The target is a DUF7768 domain-containing protein: MKKVYICSPYRPTGQNPEAERKRNVEKAQTACRLAIDAGYLPLAPHLYFTQMLNDDELFERFLGMAYGSLWLDEADEMWVIGTELSDGMKQELEYARKKNIPVTMKKV

The starting design is a 77-residue minibinder: EETKVQRAAKMVKKALKKRLSPRLFENLSPLVDKFFGPYEDDDDDEITVVIVEDDDGEPVLRVKHGDSVIFLVLVSR

Backbone model:
Amino acid sequence: MKKVYICSPYRPTGQNPEAERKRNVEKAQTACRLAIDAGYLPLAPHLYFTQMLNDDELFERFLGMAYGSLWLDEADEMWVIGTELSDGMKQELEYARKKNIPVTMKKV
Amino acid sequence: EETKVQRAAKMVKKALKKRLSPRLFENLSPLVDKFFGPYEDDDDDEITVVIVEDDDGEPVLRVKHGDSVIFLVLVSR
């Protein structure tokens, strides 16, 4: 079973951060469902680690990203969700490029 | 010759070593290198590393890439 890393935004950037975060989570969940329906194992660390770690605290954000990178190491592919890339998404995309992990842009 | 990215990773690991148990530091130290790895092939001049004071006056190691803060860690003595 191929594993696909879901690269999508989490942190809000606009004036309505709670609504934006909710939409970001819903898009990531939709992408995970699309992966399941396509026969992939979705890896979405930003859906998982943000439940236990405070992403607004910089050391805890580092921890979440560091553990997420270990999940990215296990991925066979990456799906980038949307067309606007956050700083975190840019880091993950660059990491995938250096590891020669195939990257697909997806709309959900 | 050590790049600014390599120096930044070393400074971050030094700060973490003072704050973390030896076991936790051993596990996280390689992940610092992974965190900074994507910046190695970028414009090295966009990495800045400074020690600044937070709102409480505590020294903080701040790493920026361009105008974006990408890492902050409290510096212990």

The site is a helical surface of the target, with a hydrophobic patch (L58, F59, F62, L63, A66, L70) and more polar residues such as D73, Q91 and Y95. The binder meets it mainly through its second helix, with help from its first helix and third strand. All structures and effects on binding here are computed, judged from a predicted interface rather than measured. Each variant is compared with the parent sequence, the best design up to that point.

## Lysine at 39

Is Y39K deleterious to binding? Yes, it is predicted to be. In the binder's second helix, Y39 lies against target Q91 and hydrogen-bonds to it. The variant cannot be placed reliably, perhaps because lysine lacks the ring's broad surface.

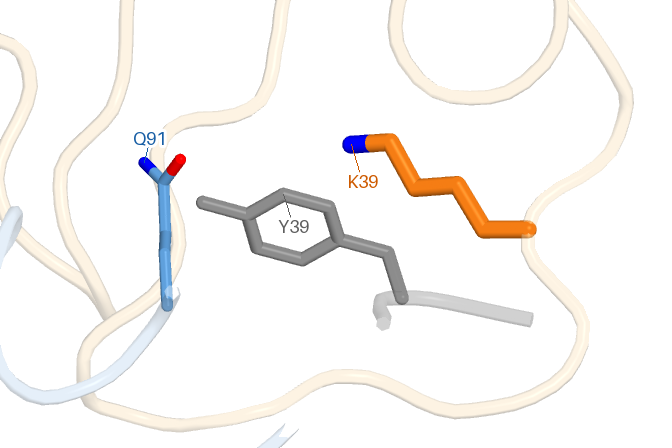
Y39K overlaid on the parent pose near target Q91, with the old side chain gray, the new one orange and target residues blue. Here and below, any dashes link polar atoms that lie close in one sampled model; the discussion ignores those that don't recur across predictions.

## Proline at 74

Briefly: L74P and binding? Essentially no predicted effect. Neither side chain at this third-strand position steadily touches the target, although binder L20 gains contact with target F59. The parent sequence stays.

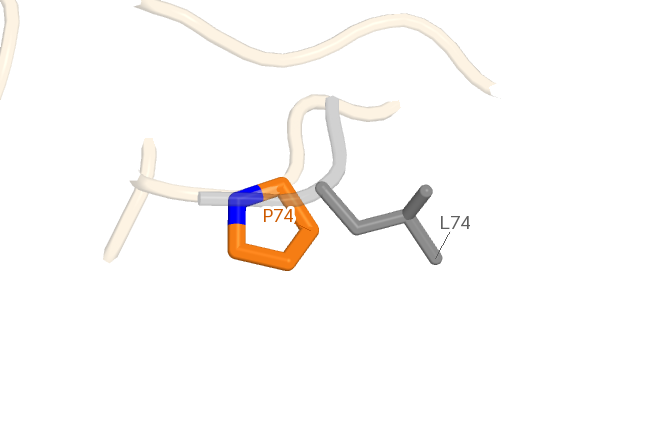
L74P, with no target residue near enough to draw.

## The second helix and position 70

Is binding better after V32M/F35L/Y39N/I70V, or not? Not; it is predicted to be worse. Binder V32 and F35 rest on target F62 and Y39 engages target Q91, while binder I70 has no steady partner. The variant's pose is uncertain, and no single substitution can be blamed.

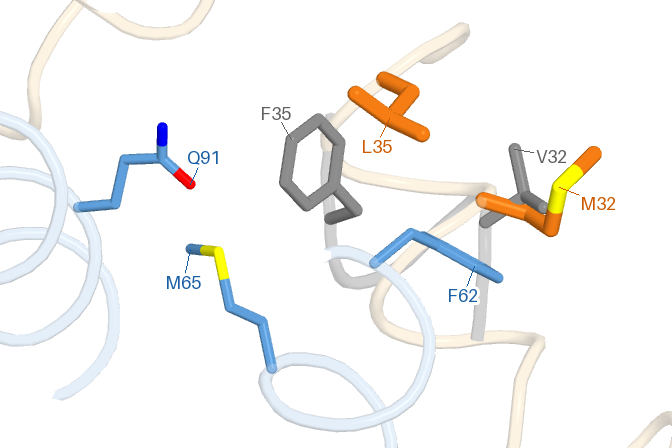
F35L and V32M overlaid on the parent pose, with target F62, M65 and Q91.

## Tyrosine at 71

Would you expect F71Y to loosen the binder's hold? Yes, the modelled hold loosens. Binder F71, in the third strand, meets target F62 ring to ring. No dependable pose emerges with tyrosine, whose hydroxyl may be costly to bury there.

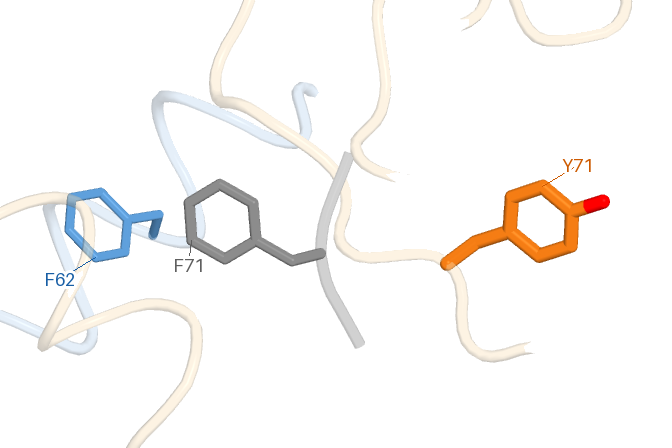
F71Y overlaid on the parent pose beside target F62.

## Two lysines and the third strand

Is K10R/K34R/F71V/L72E deleterious? Yes, by prediction. Binder K10 has no steady contact, but K34 forms a salt bridge with target D73, and F71 and L72 touch target F62 and L58, respectively. With all of these changed and the pose unresolved, the cause stays open.

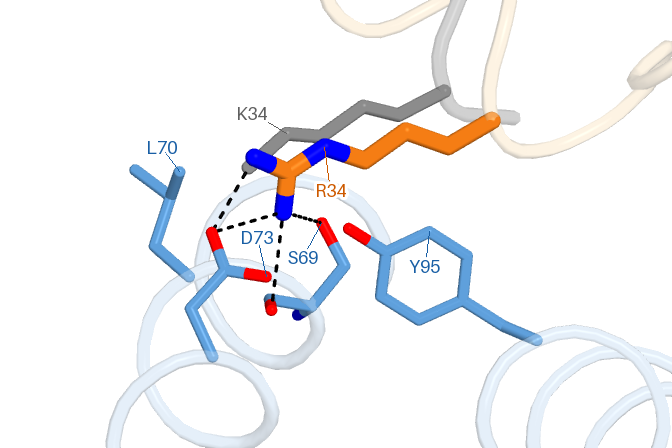
K34R with target S69, L70, D73 and Y95.

## Glutamate at 72

What does L72E alone do to binding? It improves it in the prediction, and joins the parent sequence. Glutamate touches target L58 as leucine does, presumably through its methylene groups. Binder D41 also comes near the like-charged target E94, so the contacts do not explain the gain. Still, a substitution from a losing set can help by itself.

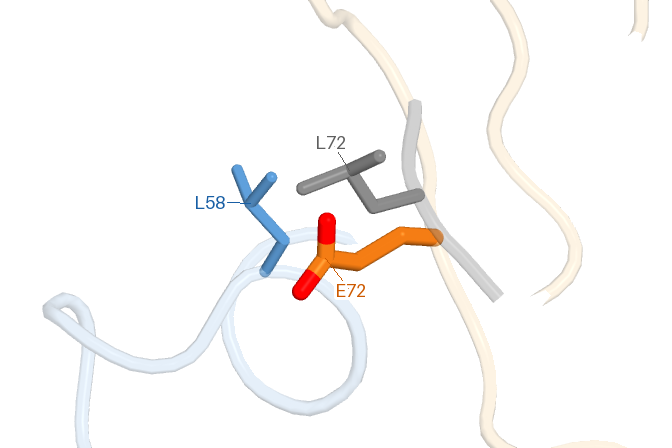
L72E beside target L58.

## The second helix and position 68

Is binding better after L28M/L31I/F35M/S68V? Better, yes, as computed, and the whole set is carried forward. Binder M28 keeps target L63, and I31 keeps target A66 and L70. Flexible M35 adds target A66 to the F62 and M65 that phenylalanine touches in the parent. V68 reaches target D87 and K90, where serine has no steady contact.

The pose shifts, bringing binder V12 and L16 onto target F62 and binder R19 onto target F59. Binder K34 gives up its packing with target Y95 and a hydrogen bond to the target's S69 backbone, and the like-charge approach to target E94 disappears. Broader hydrophobic coverage may explain the gain, but the credit is shared.

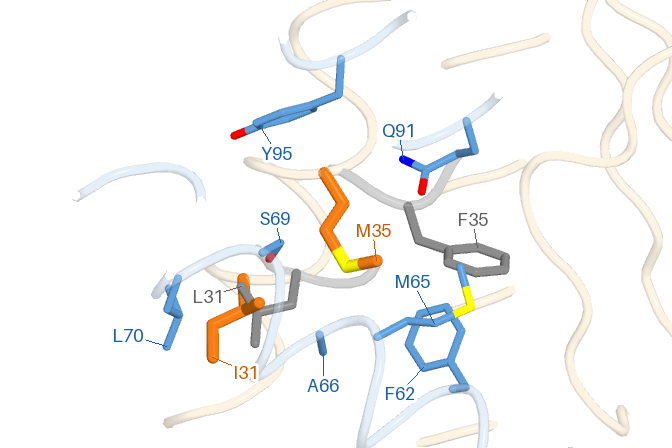
F35M and L31I with target residues including F62, M65, A66 and L70.

## Position 74 in the shifted pose

Would you expect L74P to loosen the hold now? No, it is predicted to tighten it, and proline is kept. Binder L74 by now touches target L58; proline's compact ring meets both L58 and F59, while binder F71 gains target Q91. The earlier neutral substitution probably matters because this position now reaches the target.

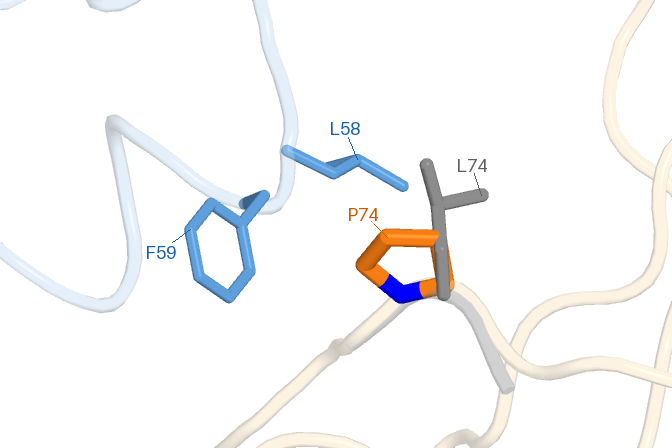
L74P with target L58 and F59.

## Valine at 38

Is P38V deleterious? No, it is computed to be advantageous, and enters the parent sequence. Both side chains lie against target Y95 and K98, while binder K34 loses target L70 and binder F71 loses target Q91. These contacts do not account for the gain; restoring a backbone NH may steady the second helix.

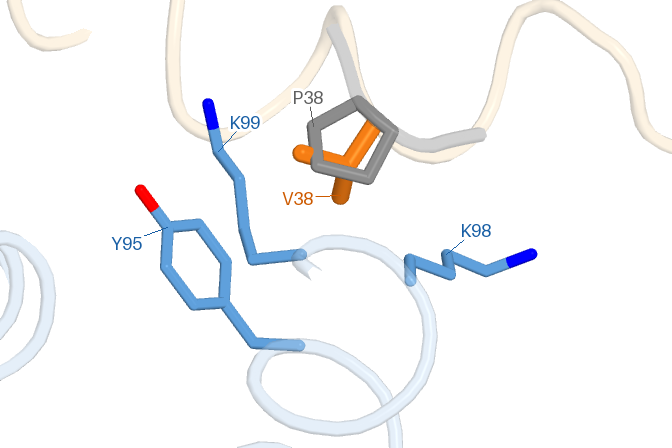
P38V with target Y95, K98 and K99.

## Positions 32, 38, 70 and 74

Briefly: V32A/V38I/I70L/P74S and binding? A large predicted impairment. In the parent, these binder positions touch target F62, Y95 and K98, Q91, and L58 and F59, respectively. The variant has no trustworthy pose. Alanine and serine remove hydrophobic surface, a plausible but unisolated cause.

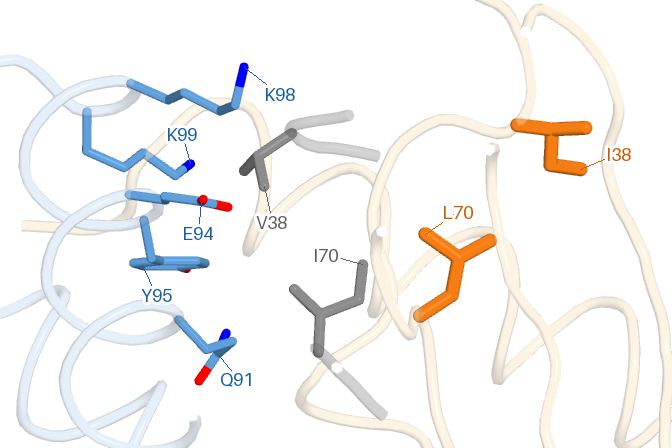
V38I and I70L overlaid on the parent pose, with target residues including Q91, Y95 and K98.

## Positions 31, 32, 68 and 72

Is binding better after I31S/V32Y/V68K/E72L? No, the prediction is far worse, with no settled placement. Serine may leave target A66 and L70 uncovered, tyrosine may crowd target F62, and lysine brings positive charge near target K90, though also near D87. E72L undoes an earlier gain. Their shares cannot be separated.

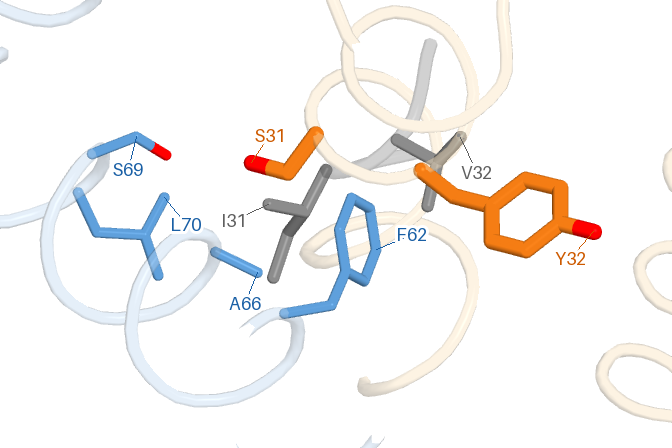
I31S and V32Y overlaid on the parent pose, with target F62, A66, S69 and L70.

## Valine at 71

Would you expect F71V to loosen the hold? No, the modelled hold is about the same, and the parent sequence stays. Valine keeps target F62 but loses M65, as does binder M35, while binder V73 gains target F59. An aromatic ring seems dispensable here.

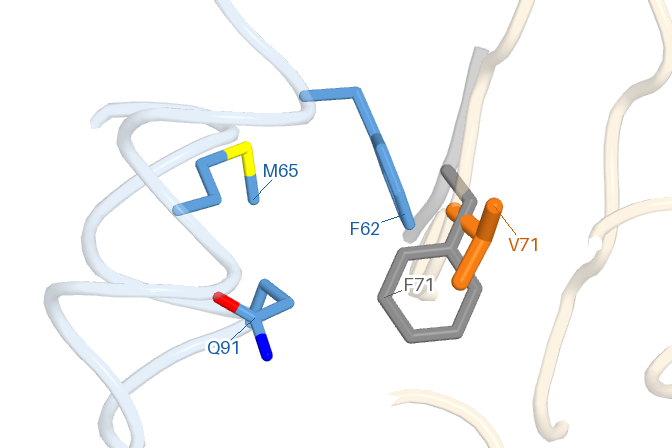
F71V with target F62, M65 and Q91.

## Positions 19, 34, 38 and 65

Is R19F/K34R/V38P/H65L deleterious? Yes, severely so in the prediction. Binder F19 loses arginine's contact with target F59. R34 keeps the salt bridge to target D73 but not lysine's hydrogen bonds to target S69 and Y95. L65 touches target E94 without histidine's hydrogen bond, and V38P reverses an earlier gain despite adding target K99. Lost polar bonds may contribute, but none is tested alone.

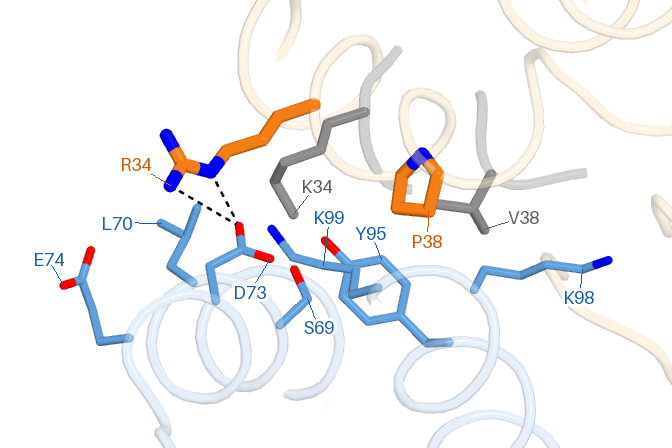
K34R and V38P with target residues including S69, D73, Y95 and K98.

## Tyrosine at 20

What does L20Y do to binding? It sharply impairs predicted binding. Binder L20 sits in a loop against target F59. The variant cannot be positioned with confidence, suggesting that the larger, more polar tyrosine fits this spot poorly.

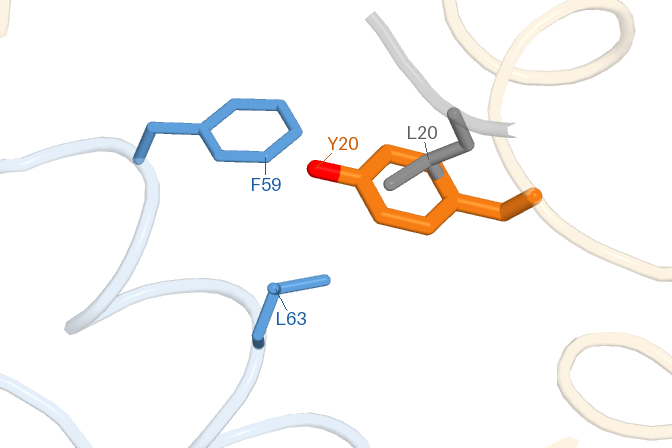
L20Y overlaid on the parent pose, with target F59 and L63.

## Position 71 in the current parent

Is binding better after F71Y in this background? No, it is computed to be far worse. Binder F71 contacts target F62 and M65, and tyrosine again leaves the pose uncertain. Since valine is tolerated, the added hydroxyl's polarity or length is the likely problem.

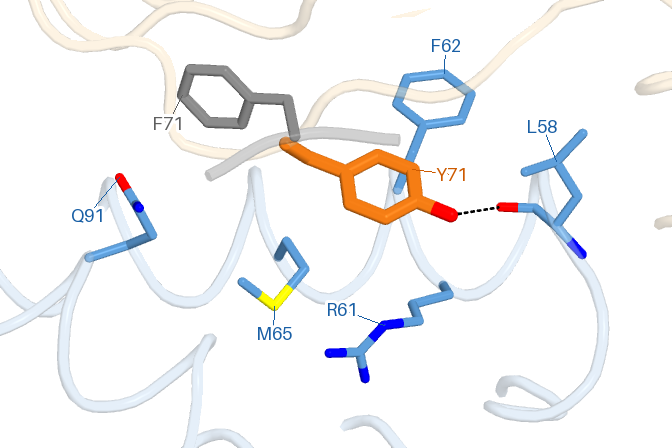
F71Y overlaid on the parent pose, with target residues including F62 and M65.

## Aspartate at 72

Would you expect E72D to loosen the hold? Yes, it loosens greatly in the model, and no reliable pose remains. Leucine and glutamate both reach target L58 from here. Aspartate keeps the charge but holds it nearer the backbone, offers less nonpolar surface and suits strands poorly, any of which may matter.

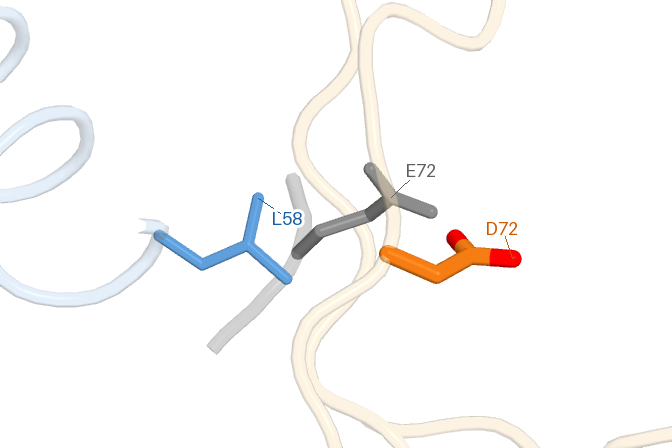
E72D overlaid on the parent pose beside target L58.

## Positions 19, 35, 36 and 65

Is R19V/M35K/F36G/H65Y deleterious? Yes, the predicted loss is large, and the pose is unresolved. Binder M35 and F36 both cover target F62, so adding a charge and removing a ring there plausibly hurts. Binder R19's contact with target F59 and H65's hydrogen bond to target E94 are also at stake, so no culprit is isolated.

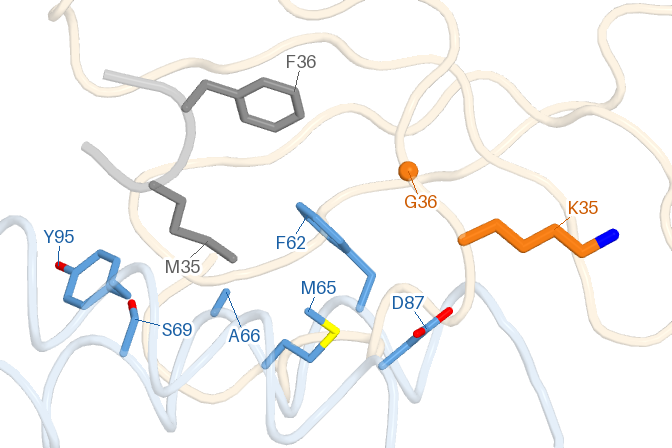
M35K and F36G overlaid on the parent pose, with target residues including F62, M65 and A66.

## What the target wants

The best design overall carries L28M/L31I/F35M/P38V/S68V/L72E/L74P, and has a confidently modelled interface and far better predicted binding than the start: EETKVQRAAKMVKKALKKRLSPRLFENMSPIVDKMFGVYEDDDDDEITVVIVEDDDGEPVLRVKHGDVVIFEVPVSR

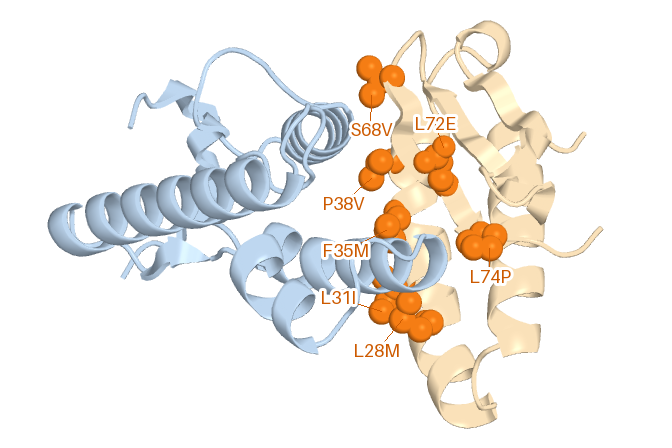
The final complex, with the target pale blue, the binder pale orange and side chains that differ from the start as orange spheres.

The predictions favor a hydrophobic cover for target F62, supplied by binder V12, L16, V32, M35, F36, F71 and V73. Binder L20 and P74 extend it over target F59, and M28 and I31 over target L63, A66 and L70. Single substitutions support valine over proline at binder position 38, glutamate at 72, proline at 74 once it reaches the target, and phenylalanine or valine at 71.

Around this patch, the favored model has polar partners: binder K34 for target D73, S69 and Y95, binder Y39 and H65 for target E94, and binder D42 for target K98. Binder V68 lies against target D87 and K90, with the V69 backbone hydrogen-bonded to D87.

The predictions argue against tyrosine at binder positions 20 and 71, aspartate at 72 and, in the starting design, lysine at 39. Less certainly, since those substitutions come in groups, they discourage shrinking or charging the side chains of the second helix that cover the hydrophobic patch.